The target is a phage tail terminator family protein from Paenibacillus.

Target sequence: MVVINDVKDSVVSTIATTFPTIEVYDERMEQGFNEPCFFVLMFPVAHTKQRDRRYIRSHSFDIHYFNNDNYTACHDMAEQLYSLMDLITMDGKLIRGEAMTHEIVDGVLHFNVRYDFHVLRERAPGDKMQNLYQEGRLK

Starting nanobody, numbered sequentially along the chain: QVQLQESGGGLVQPGGSLRLSCAASGSITIFDGMGWYRQPPGKQREWVATITLNGFINYADSVKGRFAISRDNAKNTVYLQMNDLKPEDTAVYYCNARRRSSSSWGQGTQVTVSS

Computed backbone of the complex, before any changes:
Amino acid sequence: MVVINDVKDSVVSTIATTFPTIEVYDERMEQGFNEPCFFVLMFPVAHTKQRDRRYIRSHSFDIHYFNNDNYTACHDMAEQLYSLMDLITMDGKLIRGEAMTHEIVDGVLHFNVRYDFHVLRERAPGDKMQNLYQEGRLK
Amino acid sequence: QVQLQESGGGLVQPGGSLRLSCAASGSITIFDGMGWYRQPPGKQREWVATITLNGFINYADSVKGRFAISRDNAKNTVYLQMNDLKPEDTAVYYCNARRRSSSSWGQGTQVTVSS
Repeated sequence: MVVINDVKDSVVSTIATTFPTIEVYDERMEQGFNEPCFFVLMFPVAHTKQRDRRYIRSHSFDIHYFNNDNYTACHDMAEQLYSLMDLITMDGKLIRGEAMTHEIVDGVLHFNVRYDFHVLRERAPGDKMQNLYQEGRLK
Repeated sequence: QVQLQESGGGLVQPGGSLRLSCAASGSITIFDGMGWYRQPPGKQREWVATITLNGFINYADSVKGRFAISRDNAKNTVYLQMNDLKPEDTAVYYCNARRRSSSSWGQGTQVTVSS
């Protein structure tokens, strides 16, 4: 079963693996971080009922990139993130990013991406979910 | 635990080429990415190149256009083709494989570029 932190860890690992010279933090820290760096922030997971026993679990992320208020670097990073986050690895499987957007605010890049999983519930109503998969996203 | 072993290092003249190999003892498809680092004499280890499982490739500026990283999942091996070698490329080269926050390292292979 895929848990919420597994998705977050996969996003962090993808960024850290791709940009190994740039520090990645998975929660907002106060002062004392070195630039350039990333902060990977996750929104609360949304759980949307579909039909029958099918649900969609949505995992939305706001990836912040700091590079000394350098707008050119932020634009360059945004282009890379659109390409990179489109398809990432989770435990050897590929998952596809959705609804990607970005904005540069006060010299800081904000990149948003969502990863959705279709979940099939067990027979009995109210049982916890047993399966997680990303329908139509794997090649 | 997957073990990594580098090979292909040696002595080469400036302008020459070498191909490094990193053989894994198990499947490399469990890793989010693999890459190469190097440690020049008397200096800190520095990143050289990364290849992610989905094929995204990134290079340090100092090697762009001269080095090429590739991967063969069937052979559980990652390669670094090094062309137009310069004296400043002299270093011990290490293979790295990353899964989440964990890294696996090889023992290193010496590359020496000297006339």

All structures and binding effects described here are computed predictions, not lab measurements.

## Design 1: G33N

G33N adds an amide side chain in the binder's CDR1, where Gly33 only grazes the target's Thr17. The replacement is predicted to weaken affinity sharply.

The model finds no reliable way to seat this variant on the target, so there are no new contacts to inspect. Possibly the site lacks room for asparagine, or the loop needs a backbone shape that glycine adopts more easily. The starting sequence remains the working design.

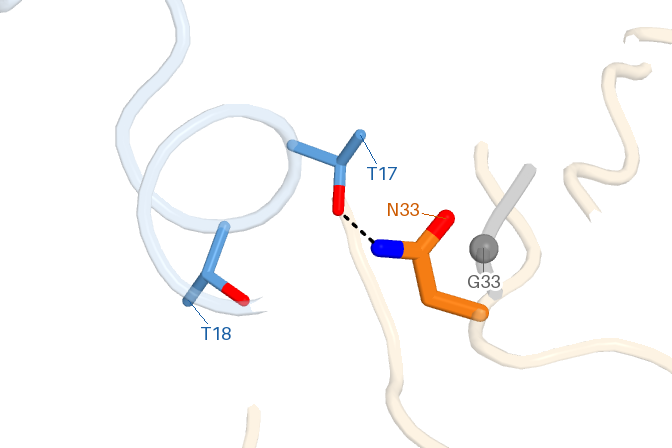
G33N with the old residue in gray, the new side chain in orange, and target residues Thr17 and Thr18 in blue. Only one of the repeated predictions is pictured each time, with dashes for its possible hydrogen bonds; some don't hold up in repeat predictions, and the text doesn't count them.

## Design 2: T52M

In CDR2, the binder's Thr52 makes marginal contact with the target's Thr18, and T52M swaps it for a longer, unbranched side chain. The computed verdict is a large gain.

Met52 lies against Thr14, Thr17 and Thr18 on a target helix, and the binder's Asn54 picks up a hydrogen bond to the backbone of target Leu84. Threonine carries a methyl group as well as a hydroxyl, so a cluster of them can offer a fairly greasy surface. Methionine probably has the reach and flexibility to cover it. T52M joins the working design.

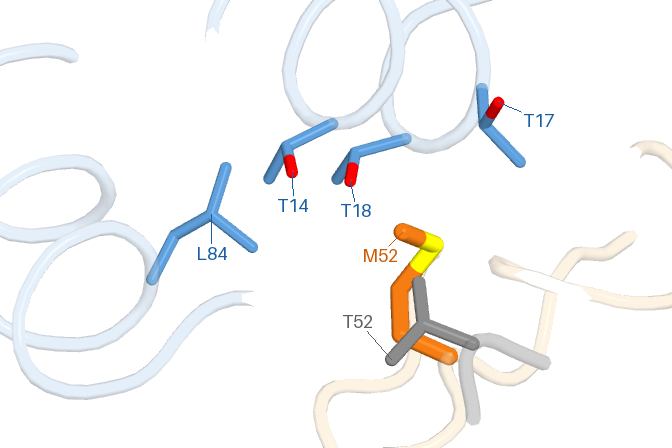
T52M beside target residues Thr14, Thr17, Thr18 and Leu84.

## Design 3: L53G

Next along CDR2, Leu53 rests on Thr89 in a target strand, and L53G removes its side chain. With this replacement, the binder's predicted hold on the target tightens.

Gly53 only brushes the target's Thr89 and Leu94, and the binder's Arg98 loses a hydrogen bond to target Thr17, so the contacts don't explain the gain. Relief of crowding or strain in the loop is one possibility. L53G is carried forward alongside T52M.

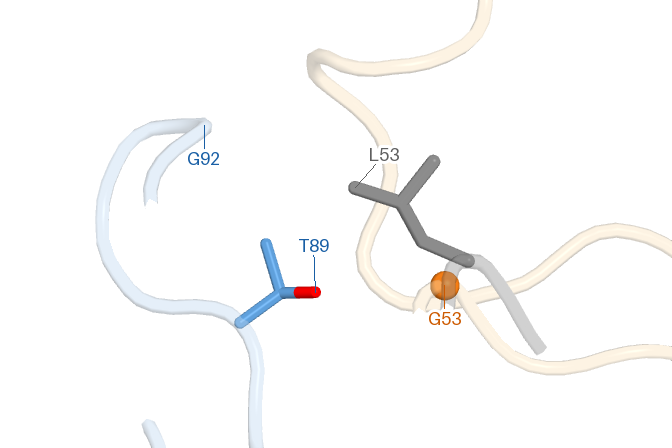
L53G near target residues Thr89 and Gly92.

## Design 4: N54W

The binder's Asn54, in CDR2, hydrogen-bonds to the target backbone at Leu84 and Leu87 and also sits against Leu87. N54W substitutes a large aromatic ring system. For predicted binding, this is a major setback.

Trp54 touches both leucines, but the hydrogen bonds are gone. A small amide suits exposed backbone groups, and added nonpolar contact apparently cannot make up for leaving them without their partner. The working design keeps Asn54.

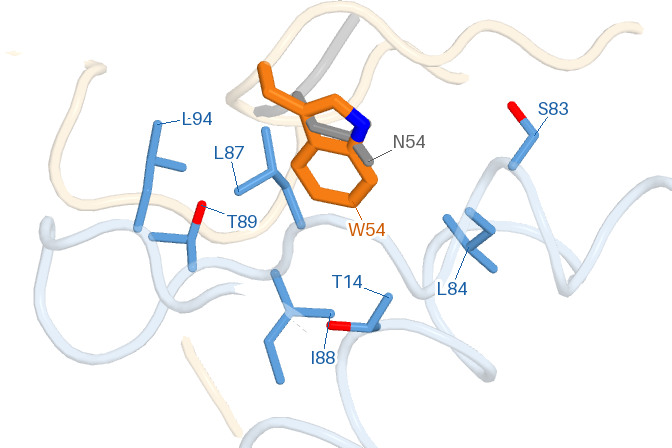
N54W among target residues including Ser83, Leu84, Leu87 and Thr89.

## Design 5: G53N

G53N puts a compact polar side chain on the binder's Gly53, which lies just within reach of the target's Thr89 and Leu94. The modelled interface becomes neither clearly stronger nor weaker.

Asn53 does form a hydrogen bond to Thr89. Both groups could otherwise bond to water, however, so the exchange may bring little net benefit. The position seems to tolerate a modest polar residue, and Gly53 stays.

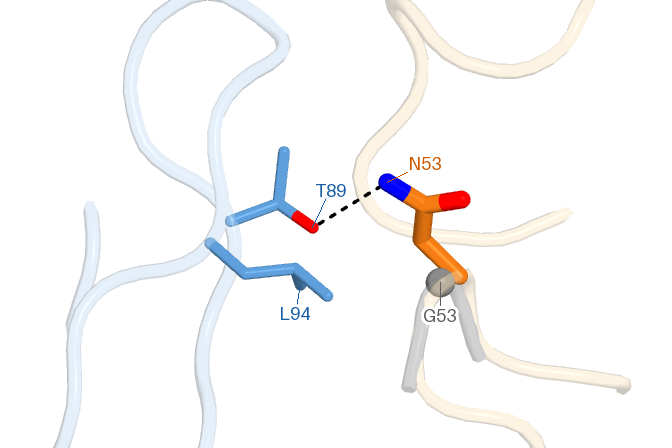
G53N with target residues Thr89 and Leu94.

## Design 6: M52G

The binder's Met52 spans the target's Thr14, Thr17 and Thr18, and M52G strips it to the backbone. From what the model says, this likely diminishes binding.

Gly52 has no lasting contact with the target. Elsewhere, the binder's Asp32 settles against target Ser13, while its Phe56 loses touch with target Gln80. Uncovering the threonine patch is the simplest explanation for the loss, and Met52 is retained.

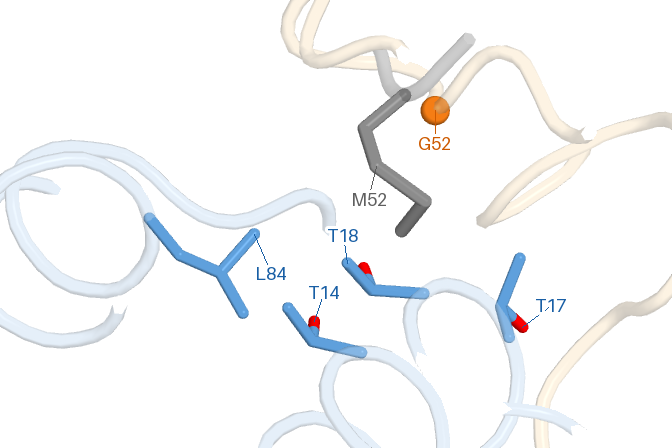
M52G facing target residues Thr14, Thr17, Thr18 and Leu84.

## Design 7: F31Q

F31Q exchanges an aromatic ring for a polar amide in CDR1, where Phe31 has only a glancing contact with the target's Thr89. This leaves predicted affinity about where it is.

Gln31 skims Thr89 just as lightly. When such different side chains perform alike, the position probably contributes little to the interface. The working design keeps Phe31.

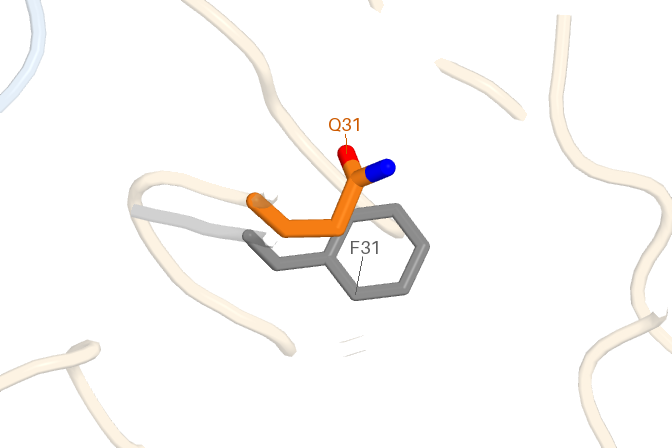
F31Q, with no target residue close enough to be drawn.

## Design 8: M52Q

M52Q puts a polar side chain of similar length where the binder's Met52 covers the target's Thr14, Thr17 and Thr18. The prediction comes back as a large loss.

Gln52 hydrogen-bonds to Thr17, Thr18 and the backbone of Thr14. The backbone of the binder's Asn54 also gains a bond to target Thr89, while binder Phe56 loses its contact with target Gln80. The new bonds look attractive, but they probably fail to repay the cost of pulling an amide out of water and giving up methionine's nonpolar packing. Met52 stays.

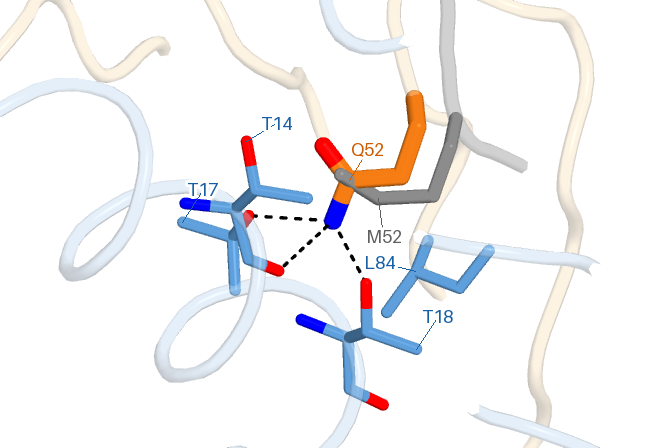
M52Q alongside target residues Thr14, Thr17, Thr18 and Leu84.

## Design 9: R100L

In CDR3, the binder's Arg100 lies against the target's Asp6 and Asp9, forms salt bridges with Asp6 and Asp91, and bonds through its own backbone to Ser13. R100L makes it shorter and uncharged. The binder's computed grip on the target tightens.

Leu100 keeps the Asp9 contact and the backbone hydrogen bond but gives up the salt bridges, so contacts alone don't account for the result. Exposed salt bridges can be worth little once the costs of shedding water and immobilizing a long side chain are paid, and leucine may supply the useful packing more cheaply. R100L enters the working design.

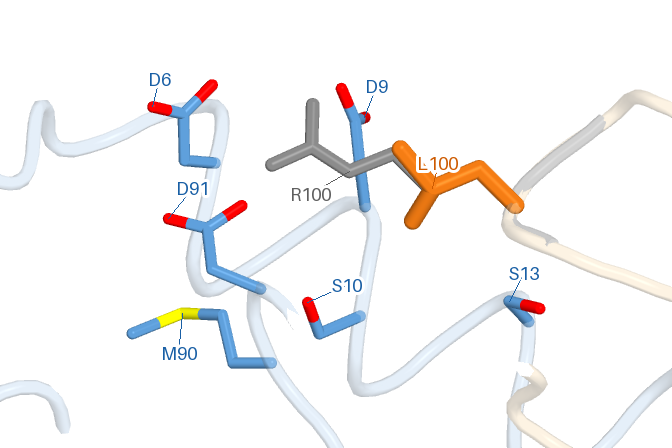
R100L among target residues including Asp6, Asp9, Ser13 and Asp91.

## Design 10: R98K

Arg98, also in CDR3, leans on the target's Thr17. R98K changes its guanidinium group for an amine, keeping the positive charge. In the model, this is likely a wash.

Lys98 makes the same Thr17 contact, and the binder's Asn58 gains one with target Phe19. Either long, flexible, positive side chain seems able to do the job here. Arg98 remains in place.

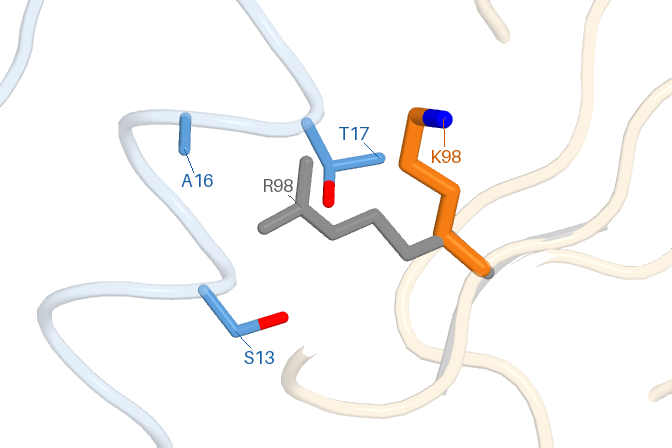
R98K near target residues Ser13, Ala16 and Thr17.

## Design 11: R98L

R98L places a branched hydrocarbon where the binder's Arg98 meets the target's Thr17. Under this replacement, the interface is expected to become far weaker.

No trustworthy bound arrangement emerges. Since lysine is tolerated, the position may need a slender chain that passes over Thr17 and ends in a charge, though these variants don't separate shape from charge. The working design keeps Arg98.

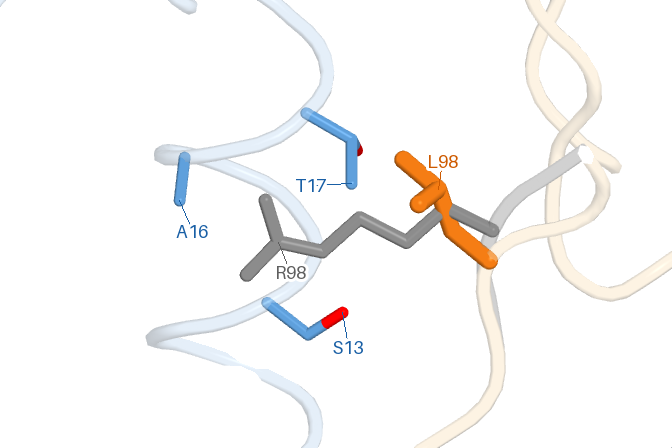
R98L beside target residues Ser13, Ala16 and Thr17.

## Design 12: F56G

The binder's Phe56, in CDR2, nestles among Thr18, Gln80, Ser83 and Leu84, all in helical parts of the target. F56G removes the whole side chain. According to the model, this likely diminishes binding severely.

The variant cannot be placed on the target with any certainty. The ring may be an anchor spanning these helical stretches, although glycine could also make the loop too flexible. Phe56 is retained.

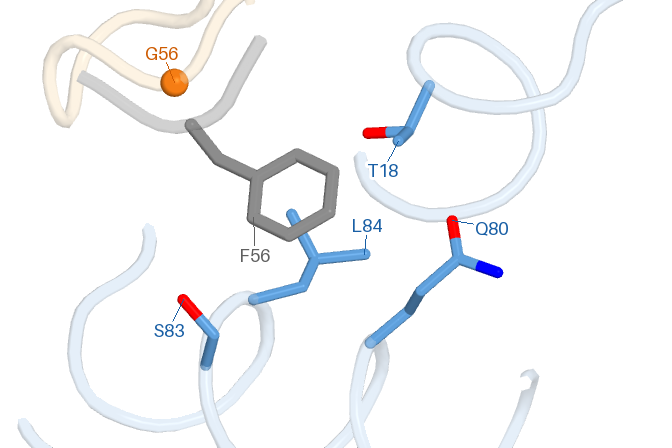
F56G with target residues Thr18, Gln80, Ser83 and Leu84.

## Design 13: L100G

L100G removes the CDR3 side chain that rests on the target's Asp9, at a position whose backbone bonds to target Ser13. The replacement weakens predicted affinity.

Gly100 preserves the hydrogen bond but loses the Asp9 contact. This suggests that leucine contributes something of its own, through packing or by steadying the loop, beyond simply displacing arginine. Leu100 stays.

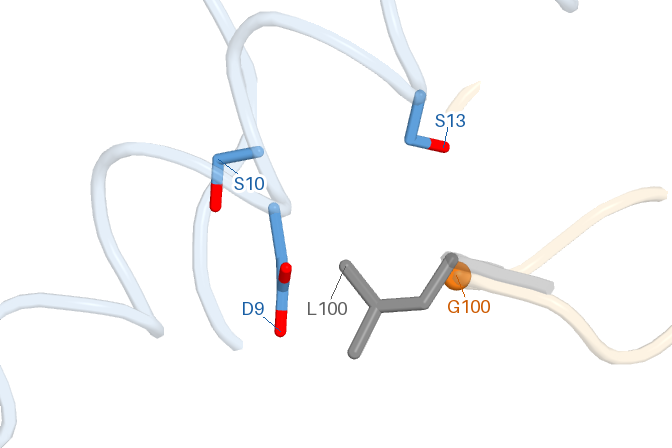
L100G near target residues Asp9, Ser10 and Ser13.

## Design 14: F56A

F56A leaves a methyl group where the binder's Phe56 contacts the target's Thr18, Gln80, Ser83 and Leu84. The modelled verdict is a heavy loss.

Again there is no dependable complex to examine. Alanine restrains the backbone more than glycine does, so the missing ring now looks a likelier cause than loop flexibility. The working design is unchanged.

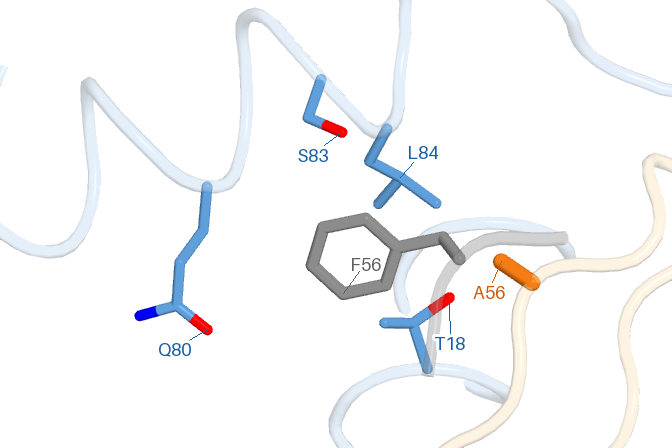
F56A facing target residues Thr18, Gln80, Ser83 and Leu84.

## Design 15: F56K

F56K offers a long, charged side chain to the same site, where the binder's ring sits between target Thr18 and the helix bearing Leu84. The binder's predicted hold loosens greatly.

The model settles on no convincing binding mode. Lysine has reach but no flat face, and its charge would probably be costly to tuck against Leu84. Phe56 stays.

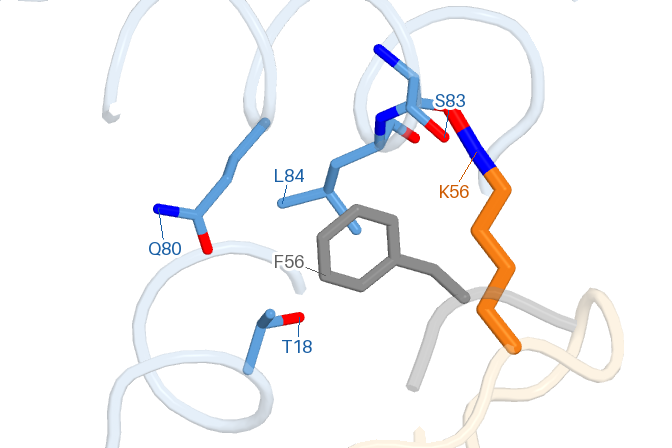
F56K alongside target residues Thr18, Gln80, Ser83 and Leu84.

## Design 16: F56V

F56V tries a compact hydrophobic residue in place of the binder's ring, against the target's Thr18, Gln80, Ser83 and Leu84. The calculation marks it as a serious setback.

This complex is also too uncertain to read contacts from. Nonpolar character alone appears insufficient, perhaps because valine branches close to the backbone and cannot span the site. The working design keeps Phe56.

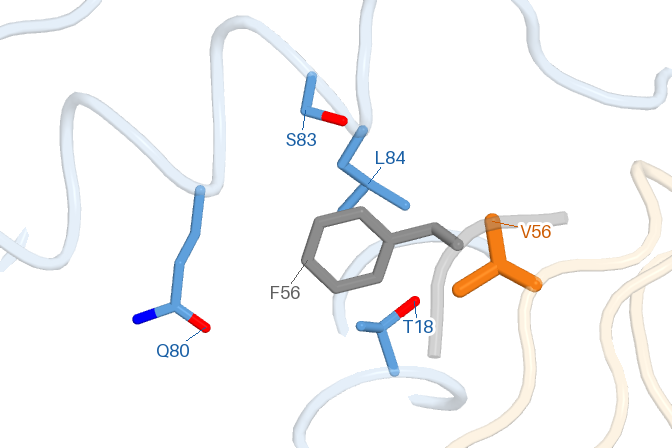
F56V beside target residues Thr18, Gln80, Ser83 and Leu84.

## Design 17: N58A

Asn58, in the binder's CDR2, hydrogen-bonds to the backbone of the target's Thr18. N58A trims away its amide. The computed interface becomes much weaker.

Ala58 cannot make that bond and scarcely reaches Thr18. As with binder Asn54, a bond to the target's main chain probably helps fix CDR2 in position. Asn58 is retained.

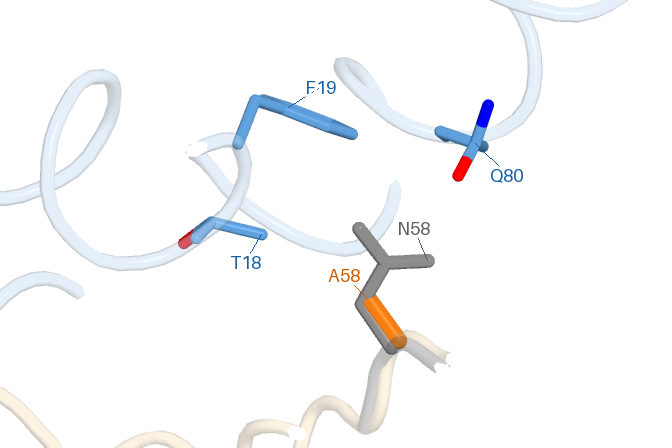
N58A with target residues Thr18, Phe19 and Gln80.

## Design 18: G53Y

G53Y adds a phenol ring at the binder's Gly53, which lightly touches the target's Thr89 and Leu94. Going by the model, this likely reduces binding.

Tyr53 makes fuller contact with both residues, so the loss isn't explained by missing contacts. Leucine and tyrosine both trail glycine while asparagine matches it, which suggests that bulky, largely nonpolar groups disturb how the loop sits. Gly53 stays.

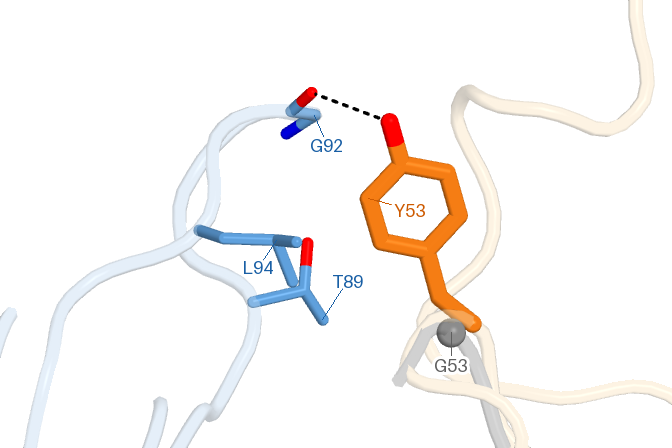
G53Y near target residues Thr89, Gly92 and Leu94.

## The final design and what the target wants

The best design overall is T52M+L53G+R100L. It has a confidently modelled interface and is predicted to bind far better than the starting nanobody.

Final sequence: QVQLQESGGGLVQPGGSLRLSCAASGSITIFDGMGWYRQPPGKQREWVATIMGNGFINYADSVKGRFAISRDNAKNTVYLQMNDLKPEDTAVYYCNARRLSSSSWGQGTQVTVSS

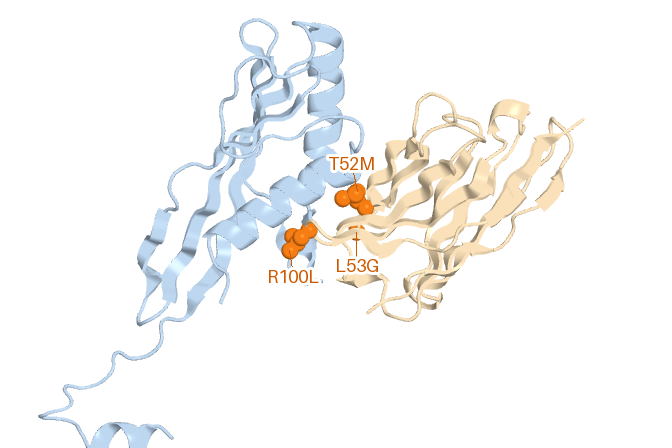
The whole final complex, with the target in pale blue, the binder in pale orange and the side chains that differ from the start as orange spheres.

The predictions favor an interface built around CDR2. Binder position 52 wants a long, flexible, nonpolar side chain such as methionine over the target's Thr14, Thr17 and Thr18. Position 56 wants phenylalanine's broad ring against target Thr18, Gln80, Ser83 and Leu84. The binder's Asn54 and Asn58 supply small amides that bond to the target backbone, while position 53 does best with glycine or a compact polar residue.

In CDR3, the predictions favor arginine or lysine at 98, against target Thr17, and leucine at 100, against target Asp9. The final model also pairs binder Asp32 with target Ser13, Trp47 with Pro20, Thr50 with Thr17, and Arg99 with Asp91 in a salt bridge, but no replacement tests how much these matter.

The changes to avoid in the binder, on these predictions, are asparagine at 33, a short or polar residue at 52, nonpolar bulk at 53, loss of the amide at 54 or 58, loss of the ring at 56, leucine at 98 and glycine at 100. Well-fitted nonpolar packing and the existing bonds to the target backbone appear to count for more here than extra polar contacts.